The target was a bacterial 4Fe-4S dicluster domain-containing protein, possibly a single domain of it, with this sequence: MPQHIGVDHSLCTGCRECEVVCSLRHFGECNPDRSAIRVLRKESEGLAVPLPLVCQHCDQPACLEACPVEALSRSPETGRLTVDGSVCTGCGSCAEACPAGCLFMDGKDDIILCCDLCRGETWCVTLCHSGCLTLSDGLAETGEVRVQRLADIREAEFQRAVSAASGGK

The starting design was an 84-residue minibinder: PSPDEAMRMLAEALRPGSFRERFRRMMERLAAVEEKMESGEMSEEDAREERRRINEKHREDMRERRRIMRTFIRENMPEVRRHQ

Modelled complex:
């Protein structure tokens, strides 16, 4: 799976425009709760800095094995993870199985959202003013390595926020 | 207009390079403050105040960008619902 959305969280400003354009592209709505990319933040997840999470399209996705109704599969043409919304029940087992939680429940329908790269248009990358999001052909790393890195960052930034709240110790 | 055409128009209206350049400049200014503090040219208190001013300008830039985006969507994509 050669293409994915690369994340350099050190550049993220927390503007959440990526969530708006993702929901606009896929649902015709400016609604962050309908986005396949989500920016985790201090006010909602207790992180010290914002962290955008988006599916990294693992070679052996734990989320696929976790789905009790087999709504997730890999596209034979692209190798990317896909969700069959007519089968999906929105239970969230796939998000729990993902090390970083890069799958998200839709705010209106009982389905899980997974990034499909907008068939190459990647609006979230185009409008990212800081350069945090990029379209990458990462040949050196699997999606599993990338998602684990995001999971590690999420935990580290949570712990940093906890330390700051308790007086920096 | 199709969703893809609307997005291209929005990208042009926001001029990503202009806001990207403002962000780059902000990062350079913050680095300069750190260098001056490490060299002793700037006190910790003065550095804290300068960082505050730089960050405030950035927040203003982001508010401007959000206003441009909202205005564009309202004027050019009237059927889009907004969930604020």
């Amino acid at each position: 799976m050669p293409q994915h959305i690369g994340v350099d969280h050190s550049l993220c400003t927390g503007c959440r425009e990526c969530e708006v354009v993702c929901s606009l592209r896929h649902f015709g709505e400016c609604n962050p709760d309908r986005s396949a990319i989500r920016v985790l933040r201090k006010e909602s997840e207790g992180l010290a800095v914002p962290l955008p999470l988006v599916c990294q399209h693992c070679d052996q996705p734990a989320c696929l094995e976790a789905c009790p109704v087999e709504a997730l599969s890999r596209s034979p043409e692209t190798g990317r993870l896909t969700v069959d919304g007519s089968v999906c029940t929105g239970c969230g087992s796939c998000a729990e199985a993902c090390p970083a939680g890069c799958l998200f429940m839709d705010g209106k329908d009982d389905i899980i959202l997974c990034c499909d790269l907008c068939r190459g248009e990647t609006w979230c990358v185009t409008l990212c003013h800081s350069g945090c999001l990029t379209l990458s052909d990462g040949l050196a790393e699997t999606g599993e390595v990338r998602v684990q890195r995001l999971a590690d960052i999420r935990e580290a930034e949570f712990q940093r926020a906890v330390s700051a709240a308790s007086g920096g110790k | 207009p199709s969703p893809d055409e609307a997005m291209r128009m929005l990208a042009e209206a926001l001029r990503p390079g202009s806001f990207r350049e403002r962000f780059r400049r902000m990062m350079e200014r913050l680095a300069a403050v750190e260098e001056k503090m490490e060299s002793g040219e700037m006190s910790e208190e003065d550095a804290r105040e300068e960082r505050r001013r730089i960050n405030e300008k950035h927040r203003e830039d982001m508010r401007e960008r959000r206003r441009i985006m909202r205005t564009f969507i309202r004027e050019n994509m009237p059927e889009v619902r907004r969930h604020q």

The site on the target combined nonpolar side chains, including Val21, Leu24, Trp123 and Leu127, with the charged Glu17 and Arg25 and with loops carrying Thr13, Cys30 and His129. The binder met it with three helices and a C-terminal loop. All structures and binding outcomes here came from computation, and none from experiment. Each step made one replacement in the working design, meaning the best design so far, and was judged against it.

The first step put tyrosine in place of Phe23, in the binder's second helix, where the ring lay against target Leu11, Thr13, His129 and Ser130. The variant scored below the working design. Tyr23 kept only Thr13, suggesting that the added hydroxyl kept the ring from settling in the same place.

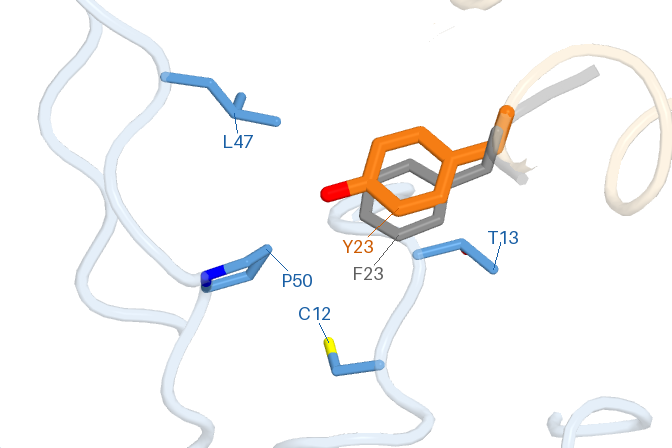
Tyrosine (orange) in place of binder Phe23 (gray), with target Cys12, Thr13, Leu47 and Pro50 (blue) and the old binder laid onto the new pose. In every panel, a dashed line is a polar contact in that particular model; the description keeps to bonds found in a majority of the models.

Next came phenylalanine in place of Met77, a binder loop residue touching target Leu24. Predicted binding was about the same, and methionine stayed. The ring also touched Leu24, and binder Met69 picked up target Val20. Either nonpolar side chain apparently covered the leucine adequately.

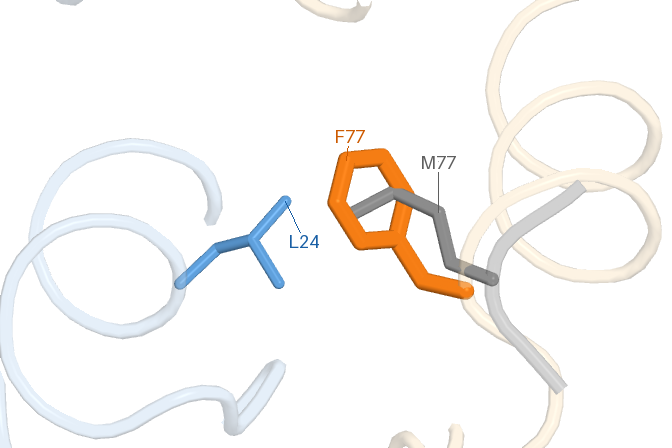
Phenylalanine in place of binder Met77, beside target Leu24.

In the binder's first helix, lysine was tried in place of Met7, which nestled against target Val21, Trp123 and Leu127. This was predicted to impair binding. The variant had no reliable placement on the target, so its contacts were unknown, but burying a charge among nonpolar groups was probably costly.

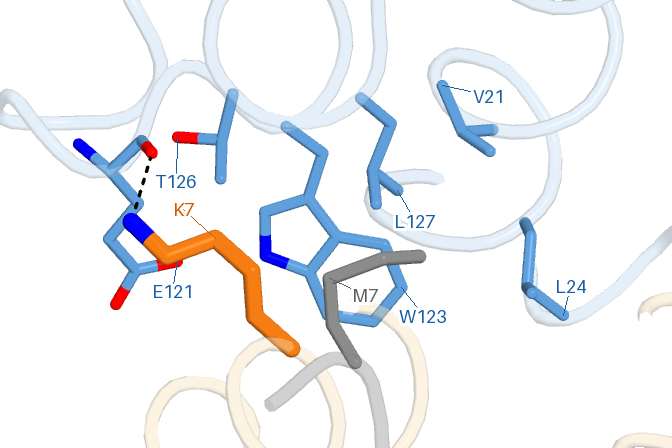
Lysine in place of binder Met7, with target residues including Val21, Trp123 and Leu127.

Tyrosine then went in place of Arg65, in the binder's third helix. The arginine lay along target Glu17, formed a salt bridge with it and hydrogen-bonded to the backbone of target Leu127. The predicted effect was negative. No dependable bound structure emerged, though losing the charge pair was a plausible cause.

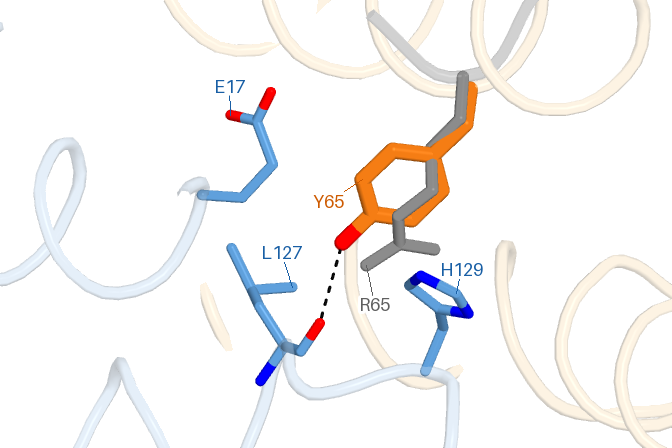
Tyrosine in place of binder Arg65, with target Glu17, Leu127 and His129.

Another step put glutamate in place of binder Met7, the neighbor of target Val21, Trp123 and Leu127. This variant was predicted to bind far worse, and its position on the target was uncertain. Since both charges had fared poorly here, the patch seemed to call for a nonpolar side chain.

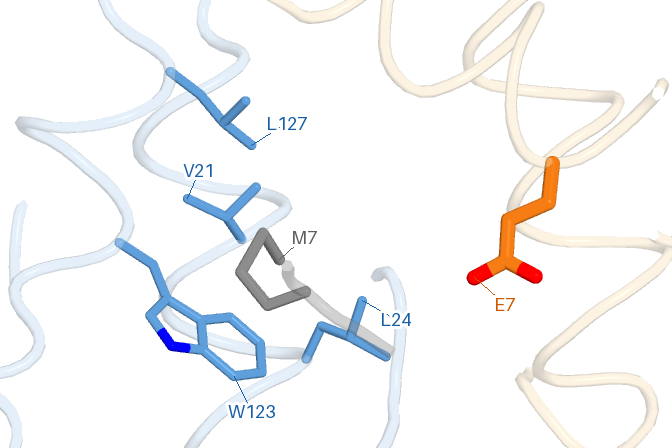
Glutamate in place of binder Met7, laid onto the earlier pose, with target Val21, Leu24, Trp123 and Leu127.

Serine was tested in place of Leu10, which rested on target Leu127 from the binder's first helix. The design scored far below the working design and could not be placed with confidence. Small, polar serine may have removed nonpolar contact, weakened the helix, or both.

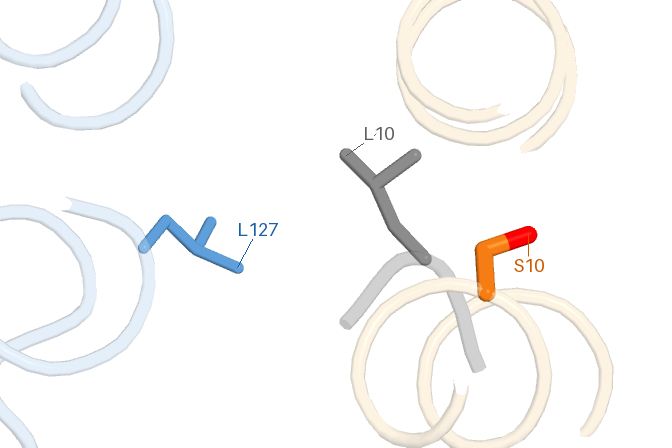
Serine in place of binder Leu10, beside target Leu127.

Glutamate in place of binder Arg65 changed the residue that paired with target Glu17 and bonded to the Leu127 backbone. The predicted effect was strongly negative. There was no trustworthy complex to inspect, but an acid facing Glu17 would be expected to turn attraction into repulsion.

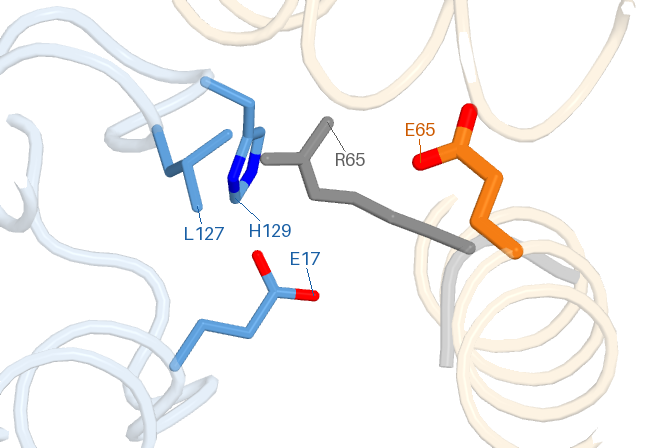
Glutamate in place of binder Arg65, laid onto the earlier pose, with target Glu17, Leu127 and His129.

Proline was also tried in place of binder Arg65, the partner of target Glu17 and Leu127. It was predicted to impair binding greatly, and the bound arrangement remained unresolved. Proline can supply neither of arginine's polar interactions, and with no backbone amide hydrogen it may also have distorted the helix.

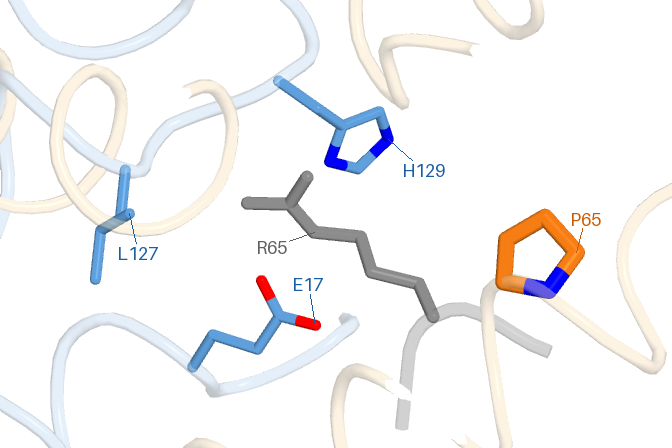
Proline in place of binder Arg65, laid onto the earlier pose, with target Glu17, Leu127 and His129.

Near the start of the binder's first helix, phenylalanine went in place of Pro3, which touched target Trp123. The variant scored far above the working design and took over that role. Phe3 kept Trp123 and also reached target Leu24 and Arg25. The larger side chain probably covered nonpolar surface beyond proline's reach, which can include the carbon stem of an arginine.

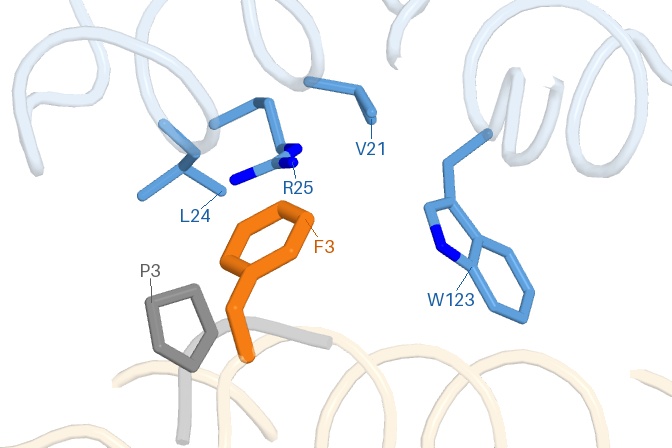
Phenylalanine in place of binder Pro3, with target Val21, Leu24, Arg25 and Trp123.

With Phe3 carried forward, phenylalanine was put in place of Arg82, a binder loop residue with no consistent target contact. This was predicted to improve binding, and it joined the working design. Phe82 settled against target Cys30, while binder Arg81 lost a backbone hydrogen bond to target Gly28. The new nonpolar contact may have anchored the loop well enough to outweigh that loss.

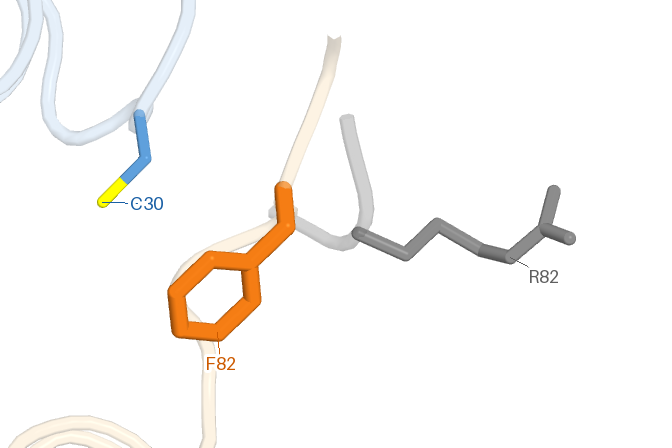
Phenylalanine in place of binder Arg82, beside target Cys30.

The following step put tryptophan in place of binder Phe3, which in the updated working design lay on target Leu24 and Arg25. The variant was predicted to bind worse. Trp3 touched target Leu24, Gly28 and Trp123 but left Arg25. Binder Asp4 and Arg8 gained salt bridges to target Arg25 and Glu121, respectively, while binder Met7, Arg8 and Phe23 lost their respective contacts with target Val21, Trp123 and His129. The bulkier ring may have disturbed packing across the interface.

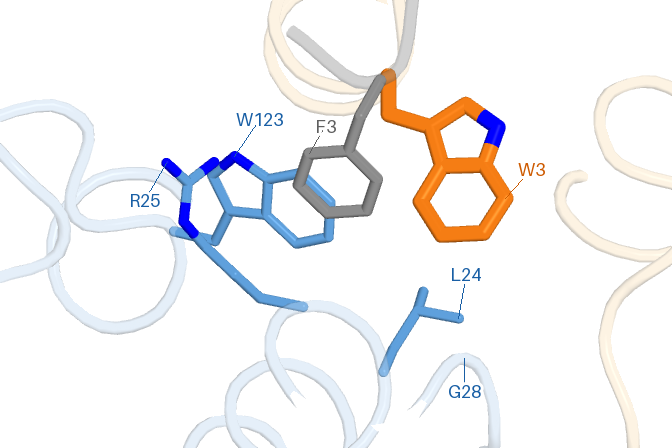
Tryptophan in place of binder Phe3, with target Leu24, Arg25, Gly28 and Trp123.

Valine was introduced in place of Arg8, in the binder's first helix, where the arginine leaned on target Trp123. The result scored far below the working design. Val8 still touched Trp123 and binder His83 gained a hydrogen bond to target Glu29, but binder Met7 lost target Val21. These changes hardly explained so large a drop, although valine's poor fit to helices may have contributed.

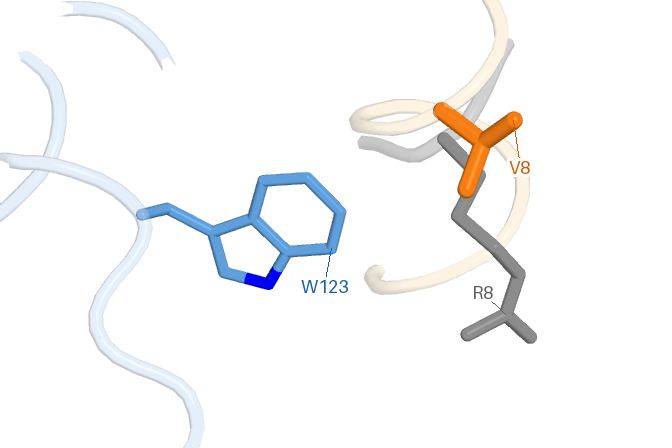
Valine in place of binder Arg8, beside target Trp123.

Tyrosine in place of binder Arg8 altered the same contact with target Trp123. Its predicted effect was negative. Tyr8 retained Trp123, and the binder's third helix gained contacts with target Thr13, Cys15 and Val20, but binder Met7 lost target Val21 and binder Phe23 lost target His129. Both replacements at position 8 suggested that touching Trp123 was not enough if the surrounding packing changed.

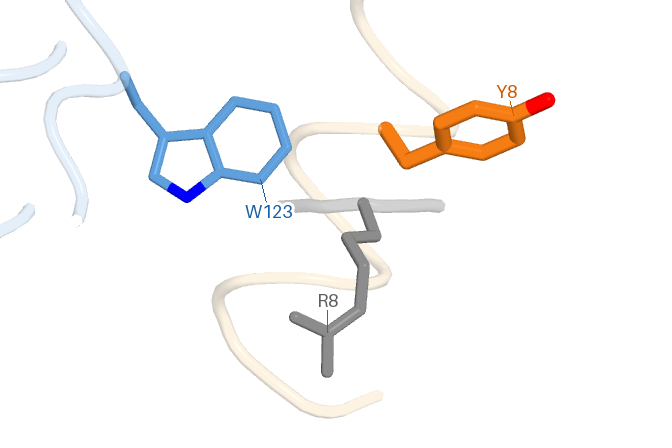
Tyrosine in place of binder Arg8, beside target Trp123.

Threonine was then tried in place of binder Arg65, which still held its salt bridge to target Glu17 and its bond to the Leu127 backbone. The variant was predicted to bind far worse. Thr65 touched Glu17 but made neither polar interaction, and the binder shifted. Its Leu10, Pro16 and Phe19 gained contacts, while its Met7 lost target Val21 and its Phe23 lost target His129 and Ser130. A short, neutral side chain probably could not hold the helix in position.

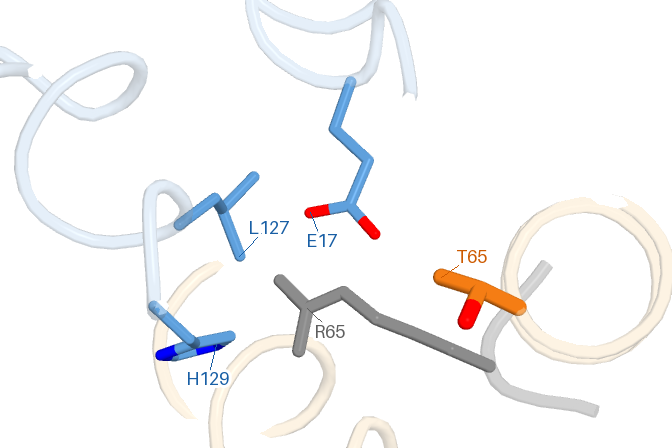
Threonine in place of binder Arg65, with target Glu17, Leu127 and His129.

Histidine went in place of binder Phe3, the ring covering target Leu24 and Arg25. The predicted effect was strongly negative. His3 touched only target Trp123, although binder Asp4 gained a salt bridge to target Arg25. The smaller, more polar ring seemed a poor cover for the surface that phenylalanine had occupied.

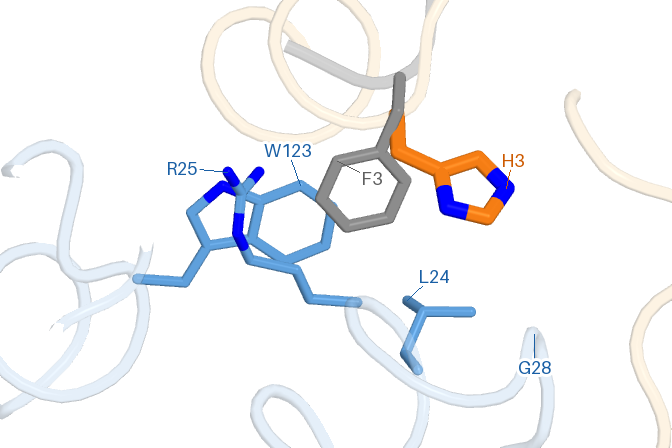
Histidine in place of binder Phe3, with target Leu24, Arg25, Gly28 and Trp123.

Tyrosine in place of binder Arg65, the partner of target Glu17 and Leu127, was tested again, now with Phe3 and Phe82 present. It scored below the working design. Tyr65 touched target Glu17 and His129 and kept the hydrogen bond to the Leu127 backbone, but made no salt bridge. Binder Met7 also lost target Val21, and binder Met77 lost target Leu24. Doing part of arginine's job may explain why tyrosine cost less than glutamate, proline or threonine.

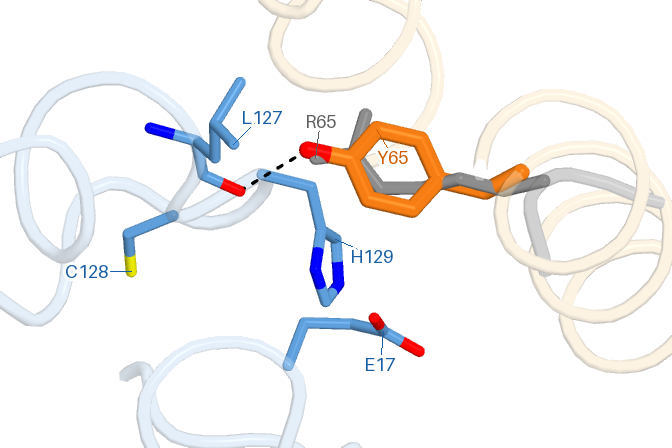
Tyrosine in place of binder Arg65, with target Glu17, Leu127, Cys128 and His129.

Methionine was put in place of binder Phe3, which lay against target Leu24 and Arg25. This was predicted to improve binding, and it was kept. Met3 held the same contacts, binder Met7 gained target Leu24, and binder Asp4 formed a salt bridge with target Arg25. That bridge had also appeared with tryptophan and histidine, so it could not explain the gain alone. More likely, the flexible chain covered the patch while leaving its neighbors room to pack.

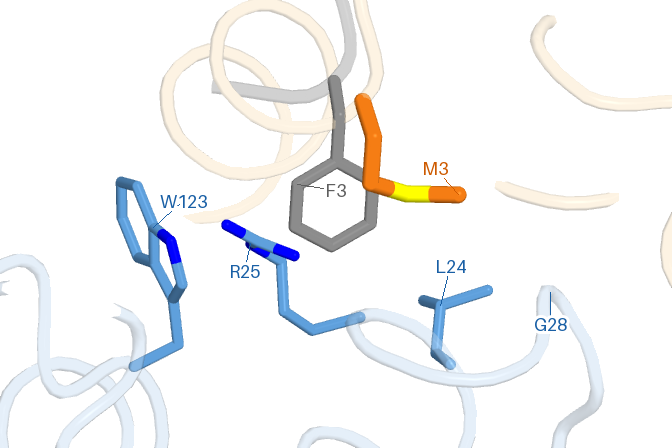
Methionine in place of binder Phe3, with target Leu24, Arg25, Gly28 and Trp123.

The best design overall carried methionine in place of Pro3 and phenylalanine in place of Arg82. It scored far above the start, with a confidently predicted interface, and had this sequence: PSMDEAMRMLAEALRPGSFRERFRRMMERLAAVEEKMESGEMSEEDAREERRRINEKHREDMRERRRIMRTFIRENMPEVRFHQ

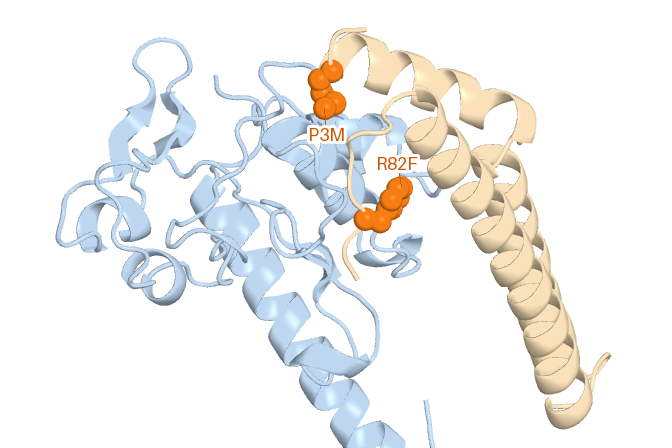
The whole final complex, with the target pale blue, the binder pale orange and the changed side chains, Met3 and Phe82, as orange spheres.

Taken together, the predictions favored nonpolar side chains along the binder's first helix. Position 3 did best when it covered target Leu24 and Arg25, with methionine ahead of phenylalanine and both ahead of tryptophan, histidine and proline. Position 7 favored methionine over either charge against target Val21 and Trp123. Leucine was much preferred to serine at position 10, even though it made no steady target contact in the final model. In the binder's loop, phenylalanine at 82 suited target Cys30, and position 77 accepted methionine or phenylalanine against target Leu24.

The predictions also favored keeping binder Arg65, whose length and charge suited target Glu17 and the Leu127 backbone, along with binder Phe23 by target Thr13 and His129 and binder Arg8 on target Trp123. They argued against a hydroxyl on the ring at 23, valine or tyrosine at 8, and every replacement tried at 65, above all the acidic, short or helix-breaking ones.